User: What does a small protein need in order to hold a phenylalanine that sits at the centre of a binding site? The target is PksB, a putative zinc-dependent hydrolase of polyketide biosynthesis from Bacteroidota, and the binder is a 63-residue minibinder.
Target sequence: MRIIVERIPNKPINSNSFVVYSEANSSCIVIDPGSEDCADLITFINHKSLLPEYIILTHEHFDHIWGVNKLKETFDSKIVCSTDCAMKILDKKKNMSVFYNQVGFETYPADILIDDENNCLSWNGTQLEFILTPGHTNASICILINNNLFVGDTIIKNIETVTKLPGGSKSILKDSLSHLHEKFSGKQIKIYSGHGDSFWFDEVKIKDYYK
Starting binder sequence: MTDEEIRAKAKDFAEKWDSGDFTSENEDELDDFMDEVLDEIEDKELRDEILDQFKPVFEKYIR

This is the structural model for those sequences.
């Protein structure tokens, strides 16, 4: 099945949200809705006559989750994230939102939990594969949909991965990136990052991300 | 705990955060500070002041 990926920049932090869909079905996935009101996301979704079945979170940071409640209220989508991420989105201190504007926010609870034993999800006859990639945070994951890899902030083109926020670890990131390299090296995998441009996995020199 | 002790502890955590001392292994210490100290501050202006000590570290690492 042909998968279409649309990047919708978030506001006020210029992170990336993605809408994943096919022309064959009205169901879609939203990844990392980071804008509180989701105005651009909702405009795009309605223009394409799509219905968000899943909201999938790569990690817990506020600029990737800020629109979760708005989308859930608007479309009754199911919230999907790792078990560790699920605890952190409920706490404005752990999702870092309170440090942005001293008020912060907390999301609705996740509906579907991802871990080592529950690392797949069927959508539209396509299998979503989830890969635990701690390092940027201890709750960070990647999502594989066909040859499209959504990596959140684990890999951002030409930028060393931030590991100095709570839950981060350079040594654990090294292990996660080595695992991704072993899994995807030499394959035509397109990376979609939480910030910046998409690029091919074979452009990644993993040592550049944990110097 | 006095206001000055709270300020000193928050400064210490912010410095550890900036140096990378807040890793996955130290996440519990931040949680304990937030839950036991910050959430118990009655003075909203002090609470906001303490949260502002973390903002420069946060902005340095959020893109």
């Amino acid at each position: 099945m042909r998968i279409i990926v649309e990047r919708i920049p978030n506001k006020p932090i210029n992170s990336n949200s993605f809408v994943v869909y096919s022309e064959a079905n009205s169901s879609c996935i939203v990844i990392d809705p980071g804008s509180e009101d989701c105005a651009d996301l909702i405009t795009f979704i309605n223009h394409k006559s799509l219905l968000p079945e899943y909201i999938i979170l790569t990690h817990e940071h506020f600029d990737h989750i800020w629109g979760v409640n708005k989308l859930k209220e608007t479309f009754d989508s199911k919230i999907v994230c790792s078990t560790d991420c699920a605890m952190k989105i409920l706490d404005k201190k752990k999702n870092m939102s309170v440090f942005y504007n001293q008020v912060g926010f907390e999301t609705y609870p996740a509906d579907i939990l991802i871990d080592d034993e529950n690392n797949c999800l069927s959508w539209n006859g396509t299998q979503l594969e989830f890969i635990l990639t701690p390092g940027h945070t201890n709750a960070s994951i990647c999502i594989l949909i066909n040859n499209n890899l959504f990596v959140g902030d684990t890999i951002i083109k030409n930028i060393e991965t931030v590991t100095k926020l709570p839950g981060g670890s350079k040594s654990i990131l090294k292990d996660s990136l080595s695992h991704l390299h072993e899994k995807f090296s030499g394959k035509q995998i397109k990376i979609y990052s939480g910030h910046g441009d998409s690029f091919w996995f074979d452009e990644v020199k993993i040592k550049d991300y944990y110097k | 705990m006095t206001d000055e002790e709270i300020r000193a502890k928050a400064k210490d955590f912010a410095e550890k955060w900036d140096s990378g001392d807040f890793t996955s292994e130290n996440e519990d210490e931040l949680d304990d500070f937030m839950d036991e100290v910050l959430d118990e501050i009655e003075d909203k202006e002090l609470r906001d002041e303490i949260l502002d000590q973390f903002k420069p570290v946060f902005e340095k690492y959020i893109r």

Reply: That phenylalanine is the target's F99. In the starting model the binder's W17, M34, L51, F54 and F58 all rest against it. Nearby are the target's lysines K92, K93 and K94, which favor acidic partners, and a loop running from V162 to G167. The structures and the binding outcomes are all computed, none measured, so whether any design really binds is unknown.

User: Start with E27R. Binder E27, on helix 2, pairs its charge with target K88 and hydrogen-bonds N138. What does arginine do there?

Reply: Predicted binding is unchanged, so the starting design remains the incumbent. R27 only grazes target G167 and G168, while binder K55 gains a hydrogen bond to the backbone of Y100. Arginine's positive charge cannot pair with K88, which probably explains the lost salt bridge, yet the prediction puts no net cost on it.

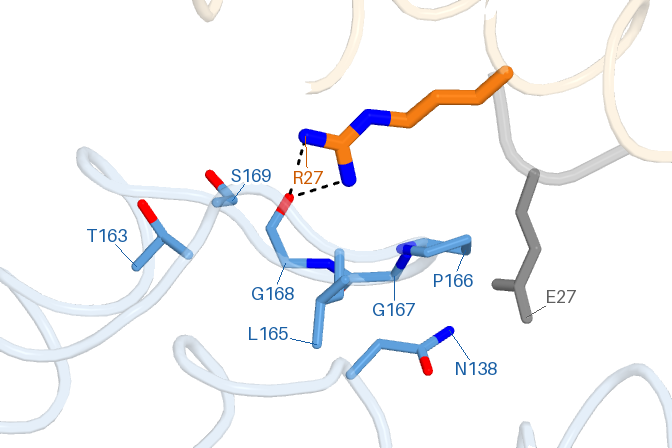
Binder E27R near target N138, L165, P166 and G167, with the old side chain gray, the new one orange and the target's residues blue. Here and below, any dashes link polar atoms that lie close in one sampled model; some don't hold up in repeat predictions, and the text doesn't count them.

User: Now F22Q. F22 sits in the loop between helices 1 and 2 and lightly brushes target K164 and P166.

Reply: Here predicted binding is improved, and the variant becomes the incumbent. Q22 still makes only light contact, with K164, L165 and P166. Farther off, binder D31 takes up a salt bridge with target K93, though it also lies near the like-charged D91, and D39 gives up its own bridge to K93. The contacts at position 22 hardly explain the gain; perhaps a polar side chain simply suits this thinly covered spot better than a greasy ring.

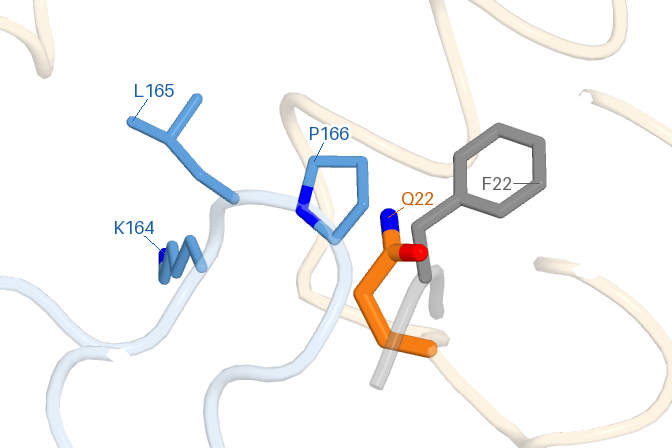
Binder F22Q beside target K164, L165 and P166.

User: Next, D48A with E59I, both on helix 3. D48 lies against target Q102 and hydrogen-bonds it through its own backbone; E59 has no lasting contact.

Reply: The pair gives improved predicted binding and is the new incumbent. A48 keeps the backbone hydrogen bond, and I59 now nestles against target F62, F99 and Y100. K55 bonds to the backbone of Y100 and I62 meets D63, while W17 lets go of M96. A greasy side chain likely suits that aromatic cluster better than a charged one, but the two changes are not separated.

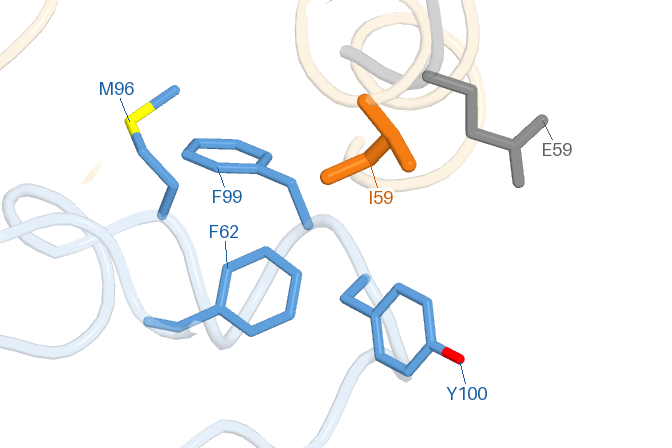
Binder E59I facing target F62, M96, F99 and Y100.

User: What about E27K with F54Y? In the incumbent, E27 touches target P166 and hydrogen-bonds the backbone of G167, and F54 on helix 3 lies against F99.

Reply: Predicted binding is sharply reduced, so the incumbent stays. K27 hydrogen-bonds the backbone of T163 and G168 and leans on K164, but Y54 has no steady contact with the target. W17 also loses P166, and D31 its bridge to K93, while D35 bridges to K94 and D39 to K93. Tyrosine's polar hydroxyl may be unwelcome against F99, though the blame cannot be divided between the two changes.

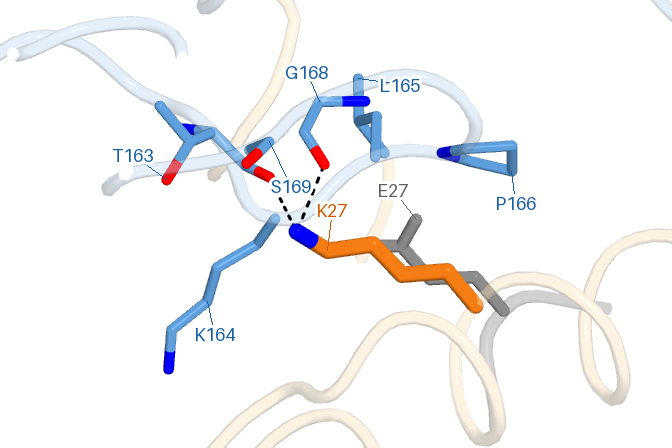
Binder E27K near target T163, K164, P166 and G168, with the old binder laid onto the new pose.

User: Consider I59E with Y61F. I59 touches target F62, F99 and Y100; Y61, near the end of helix 3, covers V162, K164 and L165.

Reply: This variant's predicted binding is also sharply reduced, and the incumbent holds. E59 finds no steady partner, whereas F61 covers the same three residues as before. I62 loses D63. A charged side chain is a poor match for an aromatic cluster, which makes position 59 the likelier source of trouble, without proving it.

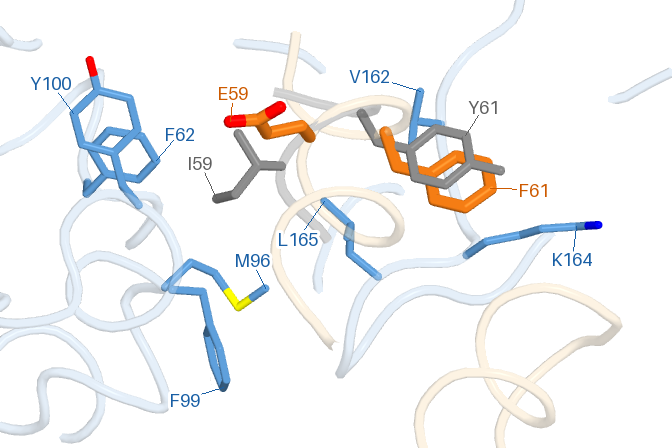
Binder I59E and Y61F near target F62, F99, Y100, V162, K164 and L165.

User: And A48Q with Y61L? A48 offers its backbone hydrogen bond to target Q102, and Y61 still covers V162, K164 and L165.

Reply: A sharp drop: predicted binding is reduced well below the incumbent, which is kept. Q48 now reaches Q102 with its side chain, and L61 keeps K164 and L165 but not V162. The whole binder shifts. L38 meets V98 and R47 bonds to Q102, while W17 loses P166 and its hydrogen bond to the backbone of K164, and D31 loses K93. Leucine has less surface than tyrosine to cover the loop, but the shift blurs any single cause.

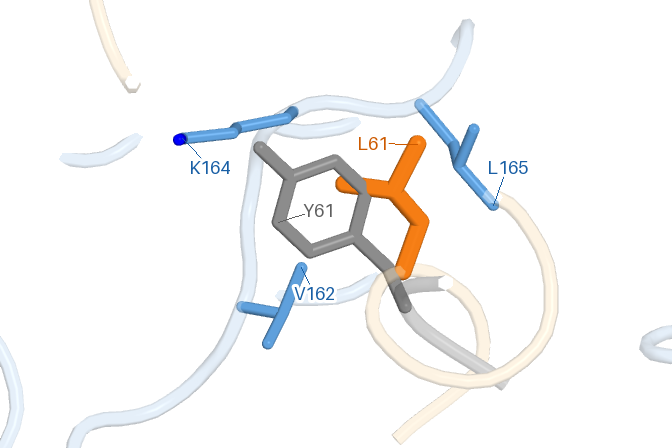
Binder Y61L beside target V162, K164 and L165.

User: Try A48V with L51F. A48 has that same backbone bond, and L51, one turn along helix 3, touches target V98, F99 and Q102.

Reply: Predicted binding is reduced, though less drastically, and the incumbent remains. V48 merely grazes Q102 and its backbone bond is gone; F51 touches the same three residues as L51. D18 gains a backbone hydrogen bond to K164. The lost bond to Q102 is one plausible cost, but the contacts cannot show whether the larger ring at 51 adds another.

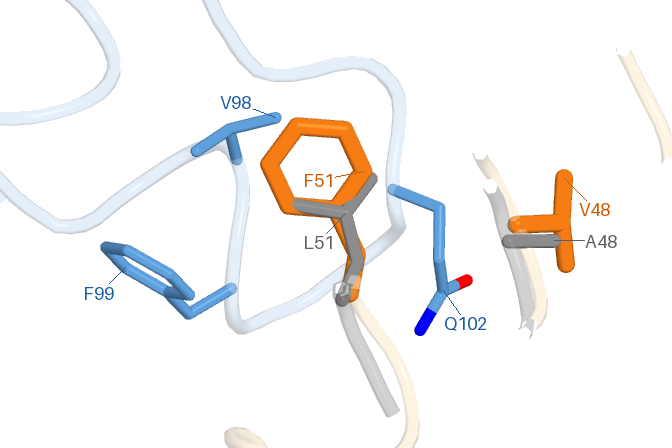
Binder A48V and L51F near target V98, F99 and Q102.

User: Now F58L with I62L. F58 touches target M96, F99, L165 and P166, and I62, in the tail after helix 3, touches F62, D63, M96 and L165.

Reply: With these two changes predicted binding is improved, and the variant takes over as the incumbent. L58 settles on M96, F99 and Y100, and L62 on I13, F62 and D63. W17 now reaches M96 and F99 but loses its bond to the backbone of K164, to which D18 bonds through its own backbone. I59 keeps only Y100. Leucine is smaller than phenylalanine and may leave W17 more room, though credit belongs to the pair.

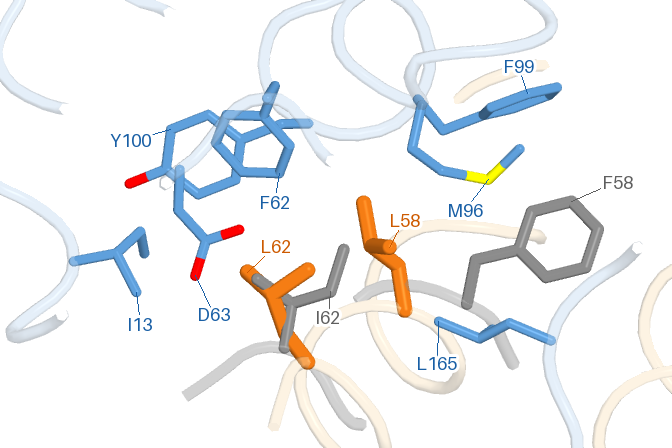
Binder F58L and I62L among target I13, F62, M96, F99 and Y100.

User: Four changes at once: D3P, D21T, N26D and K55H. The first three positions have no steady contact with the target. K55, on helix 3, lies on Y100 and hydrogen-bonds its backbone.

Reply: Predicted binding is improved again, making this the incumbent. H55 stays against Y100 and hydrogen-bonds the backbone of both F99 and Y100, and Q22 gains a bond to the backbone of K164. Positions 3, 21 and 26 remain without contacts. Histidine combines a flat ring with polar nitrogens, which may suit this spot, but the other changes could contribute in ways the contacts do not show.

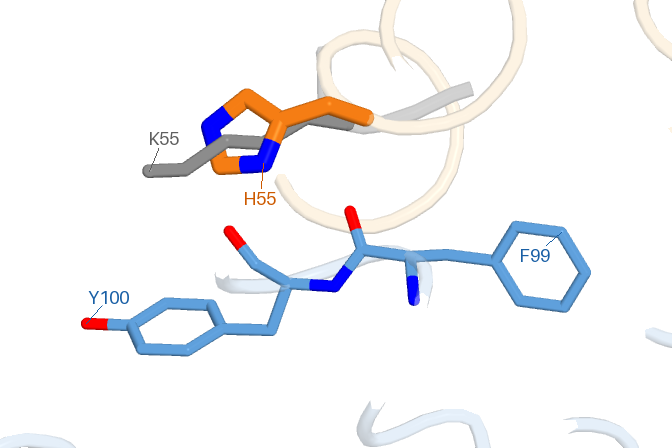
Binder K55H against target F99 and Y100.

User: What of E25A with Y61M? E25, on helix 2, has no steady contact; Y61 covers target V162, K164 and L165 and now hydrogen-bonds K164 too.

Reply: Predicted binding is sharply reduced and the incumbent stands. The model does not place this variant reliably, so its new contacts cannot be read. Methionine has no hydroxyl to bond with K164, a possible reason, but the result does not isolate it.

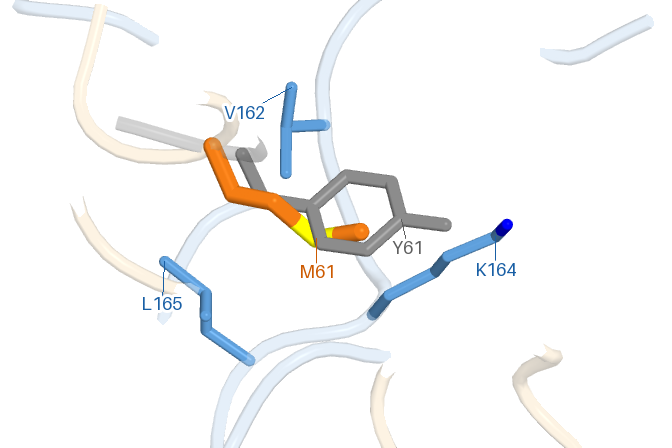
Binder Y61M near target V162, K164 and L165.

User: Then W17L with H55F. W17, on helix 1, spans target M96, F99, L165 and P166; H55 lies on Y100 and bonds to the backbone of F99 and Y100.

Reply: Once more predicted binding is reduced sharply, leaving the incumbent in place. L17 reaches only L165 and P166, and F55 keeps Y100 but not the hydrogen bonds. Leucine is too small to replace tryptophan's broad surface, and phenylalanine's side chain cannot hydrogen-bond, so either change could plausibly hurt.

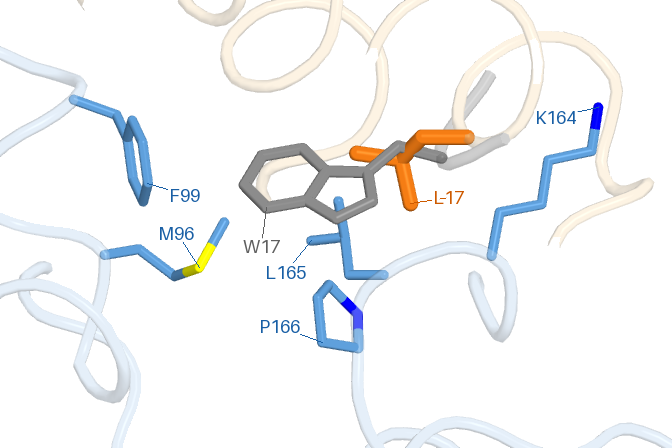
Binder W17L near target M96, F99, L165 and P166.

User: How about E27Y, D31Y, L51I and R63I together? E27 touches target P166 and bonds to the backbone of G167; D31 bridges to K93, close to D91; L51 touches V98, F99 and Q102; R63, the last residue, brushes D153, I156 and H195.

Reply: Predicted binding falls, sharply reduced, and the incumbent survives. Y27 covers M96, F99 and P166, Y31 covers K92, K93, V98 and F99, I51 keeps only Q102, and I63 meets I13. The binder shifts: D28 bridges to K93, L30 meets F99 and M34 meets V98, but W17 loses M96, F99 and L165. Uncharged tyrosine cannot replace D31's salt bridge, one likely cost among several entangled ones.

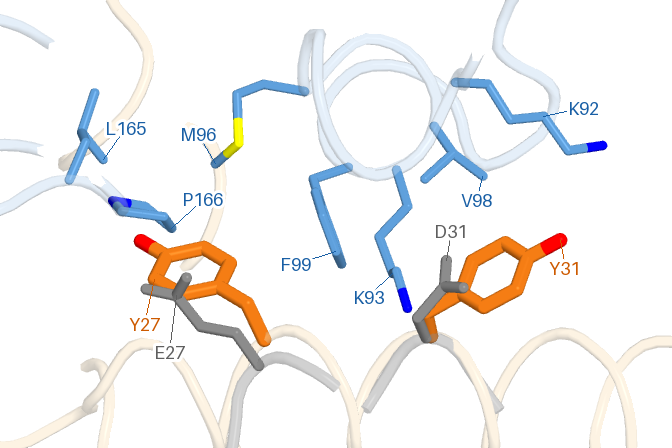
Binder E27Y and D31Y near target K93, M96, V98, F99 and P166, with the old binder laid onto the new pose.

User: L51M alone, then, with L51 touching target V98, F99 and Q102.

Reply: Predicted binding is reduced, and the incumbent is retained. M51 touches only Q102, and A48 loses its backbone bond to that residue. As this is a single change, the loss belongs to it; the missing greasy contact with V98 and F99 is the likely reason.

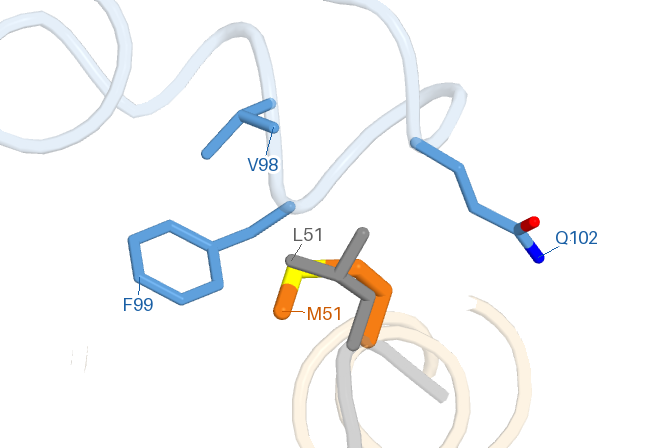
Binder L51M beside target V98, F99 and Q102.

User: F54L with R63K? F54 rests on target F99, while R63 only brushes D153, I156 and H195.

Reply: The variant's predicted binding is sharply reduced, so the incumbent carries on. No reliable placement emerges, and the contacts therefore explain nothing. Leucine lacks the aromatic ring that F54 sets against F99, which may matter.

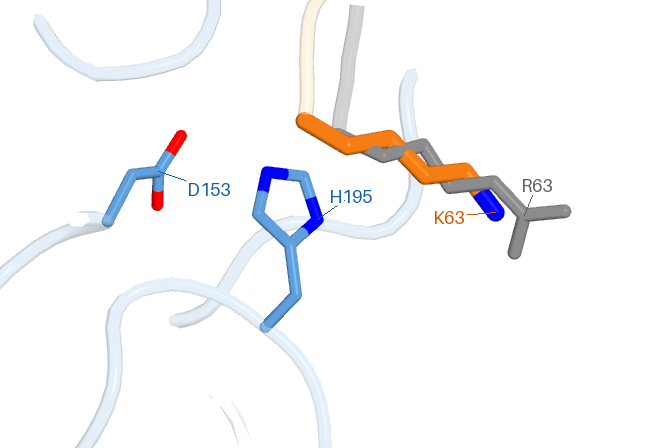
Binder R63K near target D153 and H195.

User: And F54I with I59F, where F54 rests on target F99 and I59 on Y100?

Reply: Predicted binding is again sharply reduced and the incumbent is unchanged. The model is unsure of this pose too. Isoleucine also removes the ring at 54, a plausible cost, but the part played by F59 is unknown.

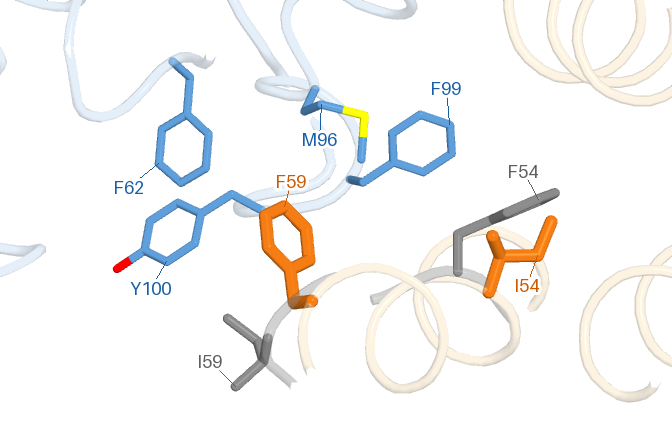
Binder F54I and I59F near target F62, M96, F99 and Y100.

User: Take D35Y, D52E, L58M and Y61F. D35, on helix 2, bridges to target K93; D52 bonds to Q102; L58 touches M96, F99 and Y100; Y61 covers V162, K164 and L165 and bonds to K164.

Reply: Predicted binding is sharply reduced, and the incumbent is kept. Y35 lies on K94 and P166, E52 still bonds to Q102, M58 trades Y100 for L165, and F61 keeps its three neighbors but not the hydrogen bond. W17 regains its bond to the backbone of K164 but loses M96, F99 and L165; D31 meets P166 and M34 meets M96. Losing D35's charge opposite K93 is one likely cost, though four changes are mixed here.

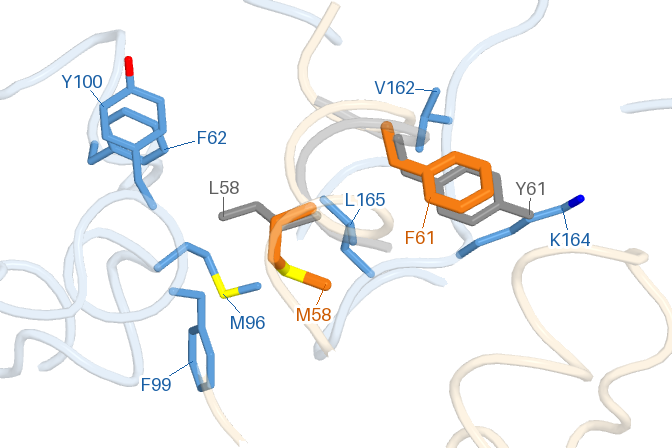
Binder L58M and Y61F near target M96, F99, Y100, V162, K164 and L165.

User: Which design is best overall?

Reply: The variant that brought in D3P, D21T, N26D and K55H, on top of F22Q, D48A, E59I, F58L and I62L. Its predicted binding is greatly improved over the start, and its modelled interface is confident.
Final binder sequence: MTPEEIRAKAKDFAEKWDSGTQTSEDEDELDDFMDEVLDEIEDKELRAEILDQFHPVLIKYLR

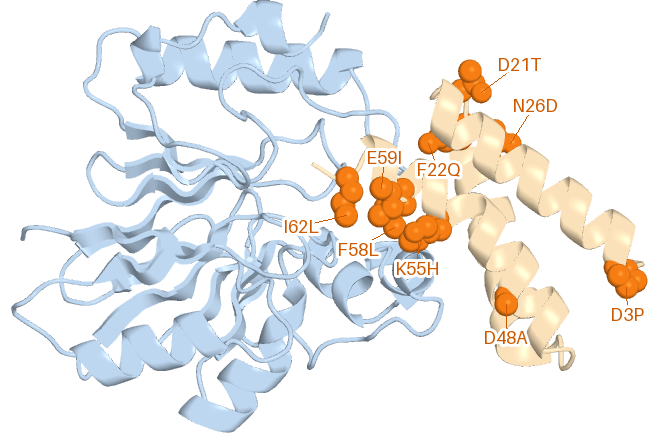
The whole final complex, target pale blue and binder pale orange, with the side chains that differ from the start as orange spheres.

User: So what does this target want from a binder?

Reply: The predictions favor a greasy, well-fitted surface around target F99. W17 supplies breadth, F54 an aromatic ring, and L51 and L58 compact leucines. The case for L51 is firmest, because methionine alone lowers the prediction; every replacement at 17 and 54 came with other changes. I59 and L62 extend the patch toward Y100 and F62, and a charge at 59 looks unwise.

Around it, polar groups need exact partners. D31 and D35 should stay acidic to face K93, H55 serves the backbone of F99 and Y100, and D52 and the backbone of A48 hold Q102. Y61 appears to suit the V162 to L165 loop, since each variant that alters it does worse, always alongside another change. Position 22 favors glutamine over phenylalanine, and position 27 tolerated arginine in the starting design.

What to avoid, on these predictions, is trimming W17, swapping the acids near K93 for tyrosine, or losing the hold on Q102.